An aspartate on a helix of the target, a DUF6894 domain-containing protein from Lichenibacterium, placed a negative charge beside a hydrophobic patch. A nanobody was varied against this site. All structures and changes in binding described here were computed, and none was measured.

Target: MPRYYFDIYDNENLFQDDYGIELESLYAARDQAIALLPDVARDVLPDGDHHTFKAVVKCRERRVRYVVSLTLDGAWVEPPTYAEGEPAPP

Starting nanobody: QVKLEESGGGSVQAGGSLRLSCAASGHIYEIKYMGWFRQVPGKEREGVARILTLIRRTWYADSVRDRFTISQDNAKNTVYLQMNSLKLEDTAIYYCTLRVSRDGSLFRTEDVWGQGTQVTVSS

Predicted structure:
């Protein structure tokens, strides 16, 4: 079976996959990459209002074959008040 | 249906070492995630170490970084925690946890917990 490698970016921090895994197809590797990102996010979040996780799928020759990102973008609709734990407004 | 067998706990002097093991058995299609938590009575349970089995990505709490090492033996569905340079504050009940898929689903998973093993560090 073909071998695929899954490099993970936690924002700018790279975790390089040195082991790889044999999977039936590139489509199986894509599905694995998509499923991996929520698990990585579970380890890291919450960590601010903005966070991007990216998986890069490489073949045995280390050529990039697929890229997927999972992005958190949070925003206050109305800023919290001092009574709610934010610093006093200016 | 999935059972966890924890071992390796006990008493040790400060500066010593222990190795915890957790073996999973039962109807398991795939293990996605393995880890250890600990709890001191009267305090909240805290994460100690985790490993994503697919890429062997590890995570450690700051309090144990560089002293503890998590590892896996996929052939035996077993996770290990090597605990070196043990401190009094490492005294706790240590719980093994796994996230498993019973049917090959990438997303339909469940978390399984061990019963815990006592680690006691004395001076």
């Amino acid at each position: 079976m073909p071998r695929y490698y899954f490099d993970i970016y936690d924002n700018e921090n790279l975790f390089q996959d040195d082991y790889g895994i044999e999977l039936e197809s590139l489509y199986a590797a894509r599905d694995q990459a998509i499923a991996l990102l929520p698990d990585v996010a579970r380890d890291v979040l919450p960590d601010g209002d903005h966070h991007t996780f990216k998986a890069v799928v490489k073949c045995r020759e280390r050529r990039v074959r697929y890229v997927v990102s999972l992005t958190l973008d949070g925003a206050w609709v109305e800023p919290p008040t001092y009574a709610e734990g934010e610093p006093a407004p200016p | 249906q999935v059972k966890l067998e924890e071992s390796g706990g006990g008493s040790v002097q400060a500066g010593g070492s222990l190795r915890l093991s957790c073996a999973a058995s039962g109807h398991i299609y795939e293990i996605k995630y393995m880890g250890w938590f600990r709890q001191v009575p009267g305090k909240e349970r805290e994460g100690v170490a985790r490993i994503l089995t697919l890429i062997r990505r590890t995570w450690y709490a700051d309090s144990v970084r560089d002293r503890f090492t998590i590892s896996q033996d996929n052939a035996k569905n077993t996770v290990y925690l090597q605990m070196n340079s043990l401190k009094l504050e490492d005294t706790a009940i240590y719980y093994c946890t796994l996230r498993v898929s019973r049917d090959g689903s990438l997303f339909r998973t469940e978390d399984v917990w061990g019963q815990g093993t006592q680690v006691t560090v004395s001076s």

Numbering is sequential along each chain. The nanobody's CDR2 covered the patch, including target Phe15, Leu36 and Val40, and its Arg50 and Arg57 paired with that aspartate, Asp43. CDR3 lay against the helix around Ala35. Every change below is in the nanobody, made on the best design so far, the incumbent.

## Positions 54 and 106

Leu54→Asp/Leu106→Tyr replaced a CDR2 leucine touching target Ile21 and Leu36 and a CDR3 leucine touching Asp31 and Ala35. The variant was predicted to bind more weakly. It had no reliable placement; a carboxylate among hydrocarbon side chains may have been costly, as may the larger ring.

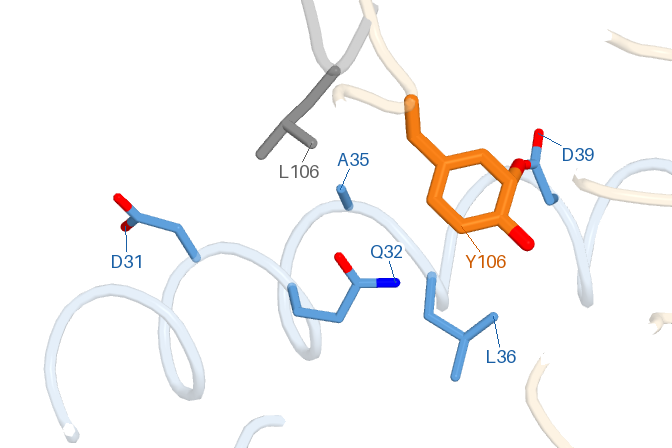
Leu106→Tyr near target Asp31 and Ala35, with the old side chain gray, the new one orange and target residues blue. These views use one predicted model apiece and draw its polar contacts as dashes; the text goes by what most predictions agree on, which may be fewer bonds.

## Positions 52 and 106

Leu52→Tyr/Leu106→Ile altered the CDR2 contact with target Asp39 and Val40, along with the leucine beside Ala35. Predicted affinity fell. With no dependable model of the complex, the cause stayed unclear.

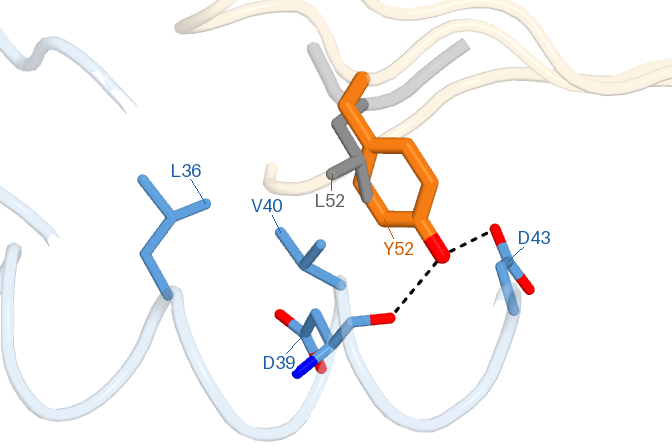
Leu52→Tyr beside target Asp39, Val40 and Asp43.

## Positions 30, 52 and 57

In Glu30→Thr/Leu52→Tyr/Arg57→Met, the CDR1 glutamate had grazed target Gln32, Leu52 had met Asp39 and Val40, and Arg57 had touched Phe15 and Val40 while pairing with Asp43. The combination was predicted to be helpful and became the incumbent.

Tyr52 kept the leucine's contacts, added Leu36 and hydrogen-bonded to Asp43. Met57 lay against Ile8 and Phe15, while Thr30 made no lasting contact. The nanobody's Lys32 and Arg99 gained salt bridges to Asp39 and Asp43, respectively. Methionine plausibly suited the hydrophobic strands while other residues served the aspartate. Tyr52 had also been in the preceding variant, so it could not claim the gain alone.

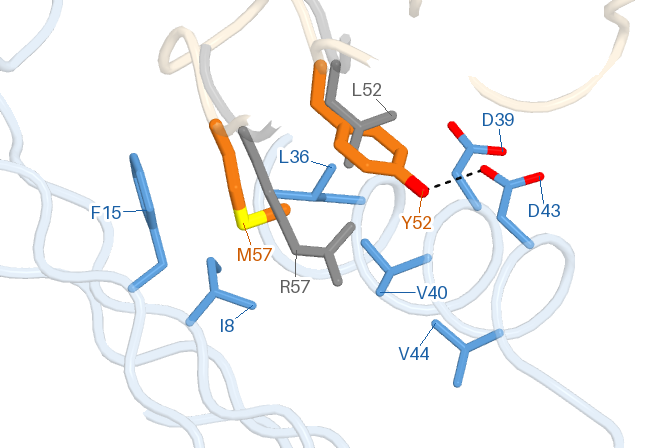
Leu52→Tyr/Arg57→Met with target Ile8, Phe15, Leu36, Val40 and Asp43.

## Positions 54, 56 and 58

Leu54→Phe/Arg56→Leu/Thr58→Ala changed CDR2 residues that had met target Ile21 and Gln32, rested on Tyr19, and brushed Phe15, respectively. It was far inferior by the score. No trustworthy pose emerged; the ring may have crowded its site, or leucine may have covered Tyr19 less well than arginine.

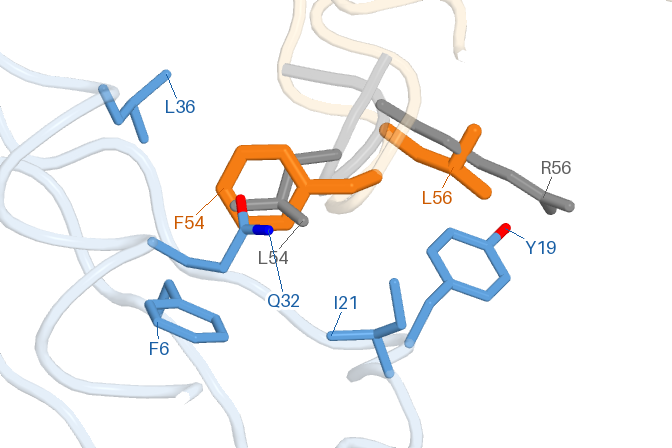
Leu54→Phe/Arg56→Leu near target Tyr19, Ile21 and Gln32.

## Positions 57 and 106

Met57→Lys/Leu106→Ile exchanged the methionine against target Ile8 and Phe15 and the leucine against Asp31 and Ala35. The pair was expected to hurt badly. Its placement was uncertain, but lysine would have brought charge to a nonpolar surface.

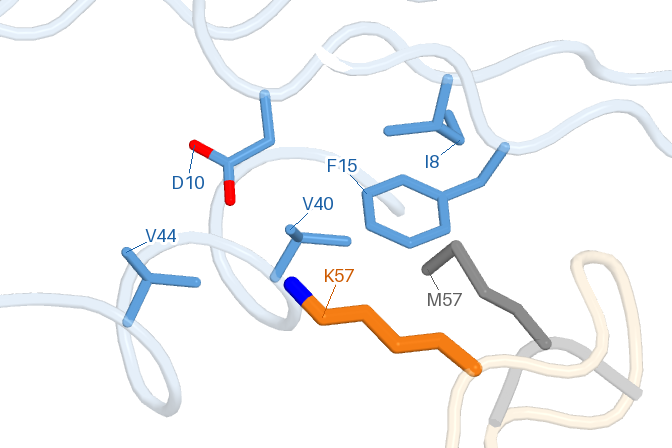
Met57→Lys beside target Ile8 and Phe15.

## Positions 52 and 56

Tyr52→Trp/Arg56→Ile replaced the hydrogen-bond partner of target Asp43 and the arginine resting on Tyr19. Predicted affinity dropped steeply, and the complex could not be modelled reliably. Tryptophan is bulkier and lacks the hydroxyl, while isoleucine has less reach than arginine; either could have mattered.

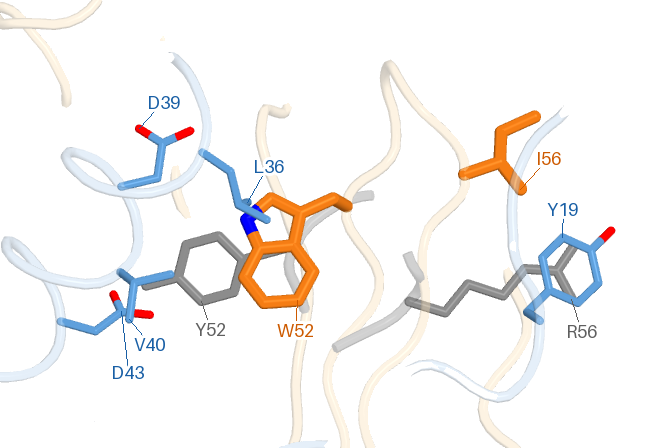
Tyr52→Trp/Arg56→Ile with target Tyr19, Val40 and Asp43.

## Positions 50 and 52

Arg50→Ile/Tyr52→Asn changed CDR2 residues that both contacted target Asp43. This was predicted to be very harmful. No convincing pose was found, perhaps because the aspartate lost a nearby positive charge and the helix lost its aromatic cover.

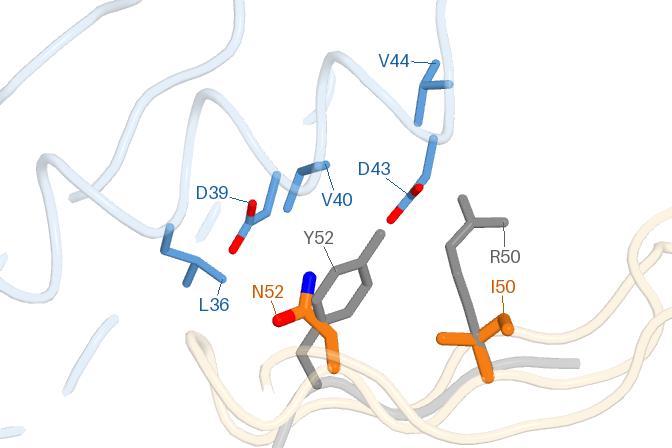
Arg50→Ile/Tyr52→Asn, laid onto the earlier design's pose, near target Asp39, Val40 and Asp43.

## Positions 99 and 111

Arg99→Asn/Asp111→Arg rearranged the charges of CDR3. Arg99 had bridged target Asp39 and Asp43, despite lying near Arg42, and Asp111 had paired with Arg42. The variant was inferior by the score.

The pose shifted, and Asn99 only grazed Asp39. Arg111 reached Asp43 but faced the like charge of Arg42. The original arrangement apparently matched the helix's charges better.

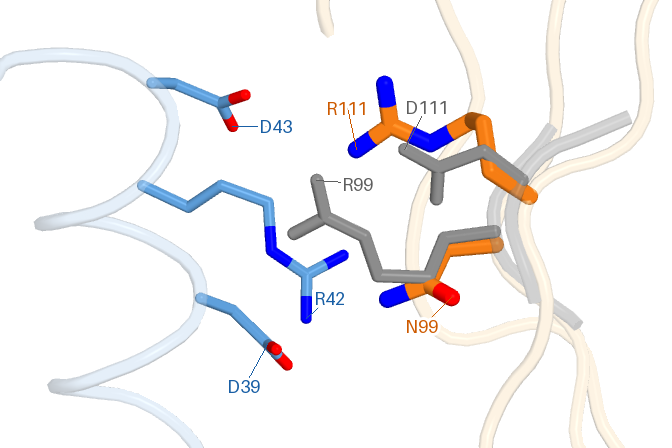
Arg99→Asn/Asp111→Arg with target Asp39, Arg42 and Asp43.

## Positions 33 and 106

Tyr33→Ile/Leu106→Ile replaced a CDR1 ring lying against target Asp43 and the leucine at Asp31 and Ala35. This variant was predicted to bind more tightly and was carried forward.

Ile33 touched Asp39 instead, and Ile106 kept the leucine's partners. A smaller residue at 33 may have eased crowding around Asp43, though the contacts did not establish this. Ile106, present in earlier losing variants, was evidently acceptable in this setting.

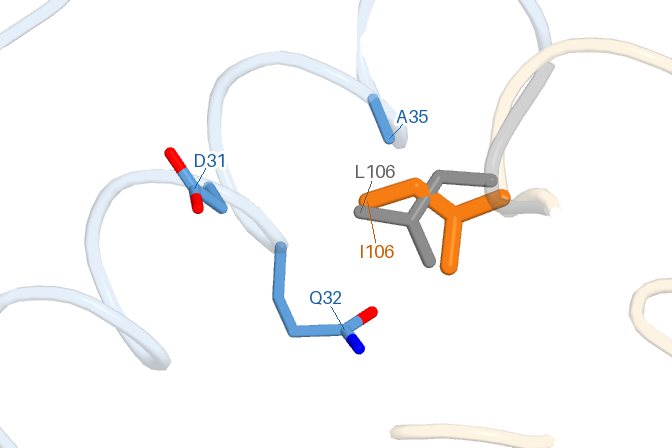
Leu106→Ile against target Asp31, Gln32 and Ala35.

## Positions 57 and 107

Met57→Ile/Phe107→Val put branched side chains where methionine had met target Ile8 and Phe15 and a CDR3 ring had covered Ile34 and Ala35. Predicted affinity fell sharply. The pose was unresolved; both replacements are shorter and may have left hydrophobic surface uncovered.

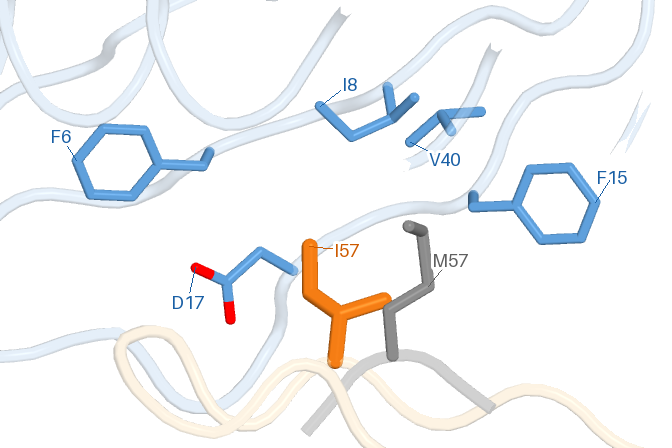
Met57→Ile near target Ile8, Phe15 and Val40.

## Positions 52 and 54

Tyr52→Thr/Leu54→Phe shrank the residue spanning target Leu36 to Asp43 and enlarged the one beside Ile21 and Gln32. Much weaker binding was predicted, without a credible pose. Threonine has a hydroxyl but probably could not carry it as far as Asp43, and Phe54 remained a suspect too.

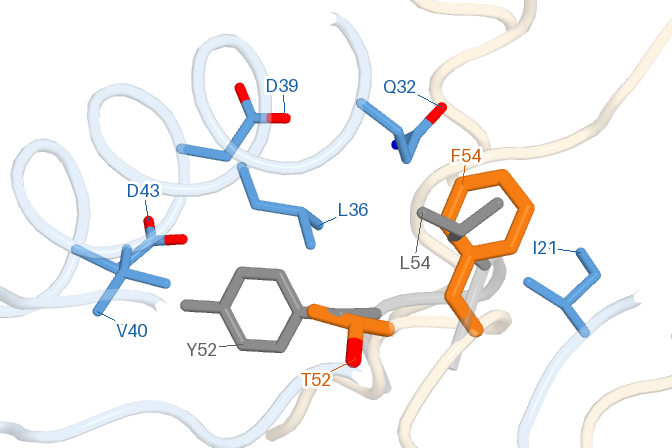
Tyr52→Thr/Leu54→Phe with target Ile21, Gln32, Leu36 and Asp43.

## Positions 52, 57 and 106

Tyr52→Leu/Met57→Leu/Ile106→Gly altered contacts with target Asp43, with Ile8 and Phe15, and with Asp31 and Ala35, respectively. The set was expected to hurt greatly. It could not be placed with confidence. Leucine cannot supply tyrosine's hydrogen bond, and glycine offers the helix no side chain.

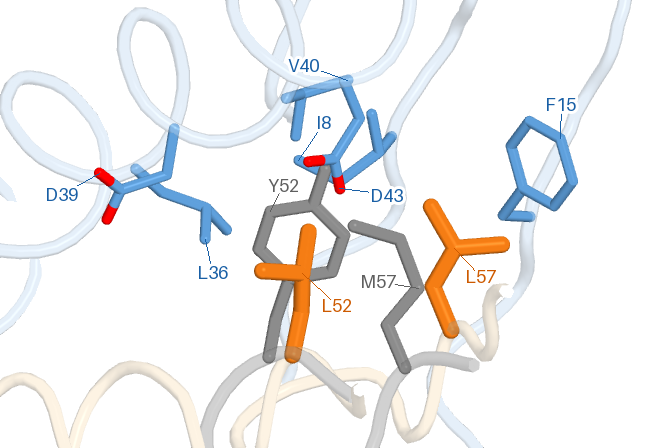
Tyr52→Leu/Met57→Leu near target Ile8, Phe15, Val40 and Asp43.

## Positions 52 and 107

Tyr52→Glu/Phe107→Tyr changed the ring beside target Asp39 and Asp43 and the ring over Ile34 and Ala35. By the score, the result was markedly inferior. No pose was dependable, but repulsion between glutamate and the aspartates was a likely contributor.

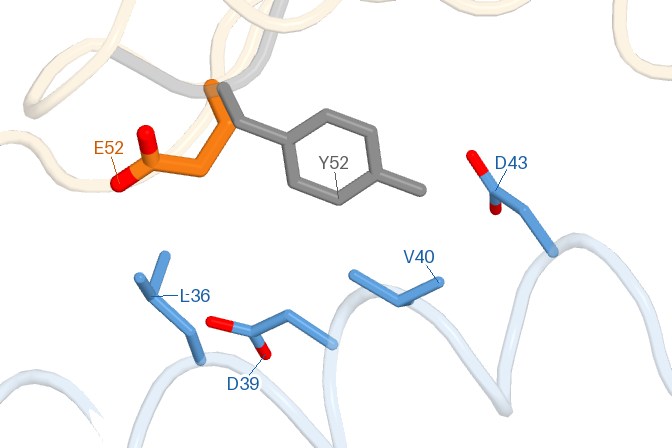
Tyr52→Glu near target Asp39 and Asp43.

## Positions 52, 99 and 107

Tyr52→Leu/Arg99→Leu/Phe107→Leu removed a hydrogen bond to target Asp43, salt bridges to Asp39 and Asp43, and the ring against Ile34 and Ala35. The variant was predicted to bind far more weakly. Its binding mode was undetermined; presumably hydrocarbon could not replace the aspartates' polar partners.

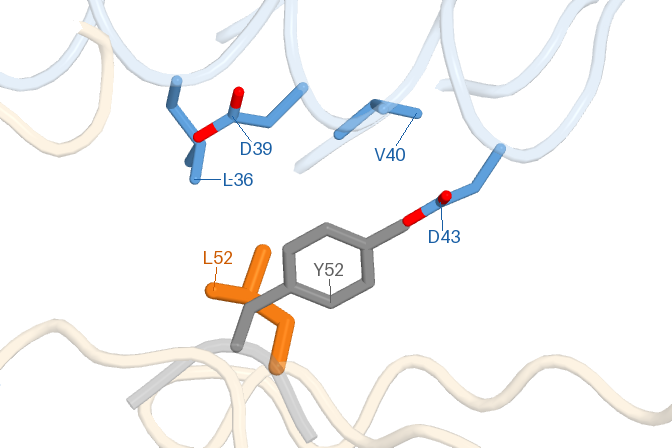
Tyr52→Leu beside target Leu36, Asp39, Val40 and Asp43.

## Positions 33 and 102

Ile33→Thr/Arg102→Leu changed the CDR1 residue touching target Asp39 and a CDR3 arginine with no persistent contact. Predicted affinity rose, making this the incumbent.

Thr33 only brushed Asp43, and Leu102 made no lasting contact either. The nanobody's Arg99 gained a hydrogen bond to the backbone of Asp39. The new side chains' own contacts did not explain the gain, which may have come from a subtle loop adjustment.

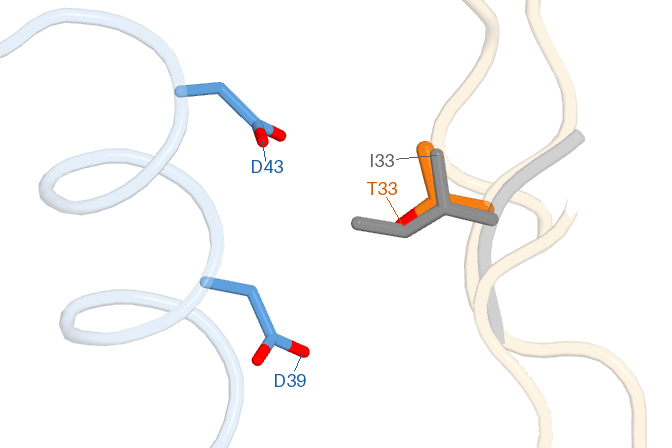
Ile33→Thr near target Asp39 and Asp43.

## Positions 32 and 107

Lys32→Ala/Phe107→Leu took away the CDR1 salt bridge to target Asp39 and the ring covering Ile34 and Ala35. These changes were predicted to be severely harmful. No reliable complex emerged, and either loss could have been responsible.

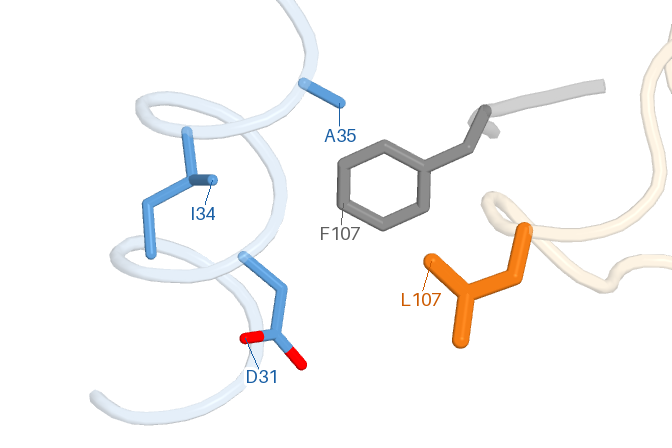
Phe107→Leu beside target Ile34 and Ala35.

## The resulting design

The best design carried Glu30→Thr/Tyr33→Thr/Leu52→Tyr/Arg57→Met/Arg102→Leu/Leu106→Ile. It was far superior to the start by the score, and its interface was predicted with confidence.

Final nanobody: QVKLEESGGGSVQAGGSLRLSCAASGHIYTIKTMGWFRQVPGKEREGVARIYTLIRMTWYADSVRDRFTISQDNAKNTVYLQMNSLKLEDTAIYYCTLRVSLDGSIFRTEDVWGQGTQVTVSS

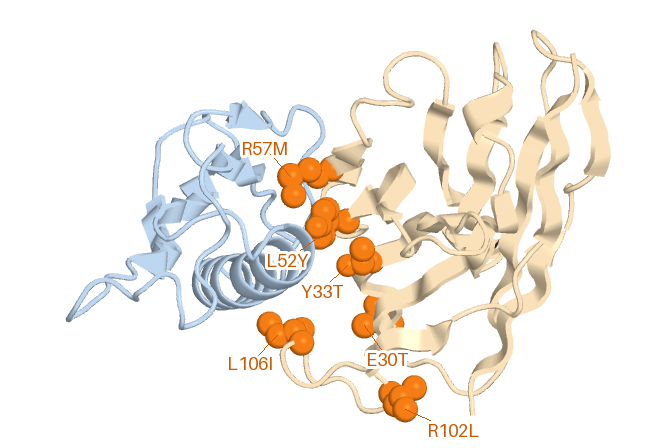
The final complex, with the target pale blue, the nanobody pale orange and side chains that differ from the start as orange spheres.

## What the target favored

The predictions favored polar partners for target Asp39 and Asp43: the nanobody's positive Lys32, Arg50 and Arg99, and Tyr52, which combined a hydroxyl for Asp43 with a ring over Leu36 and Val40. Target Arg42 was complemented by the nanobody's Asp111.

Elsewhere they favored fitted, mostly hydrophobic contacts: Leu54 at target Ile21, Ile55 and flexible Met57 at Ile8 and Phe15, Arg56 along Tyr19, and Ile106 and Phe107 around Ala35. A small residue suited position 33.

They disfavored variants that replaced Tyr52, Arg99 or Phe107 once this network had formed, put acid or extra bulk at 54, or placed lysine at 57. Because changes always came in groups, these preferences were inferred from combinations.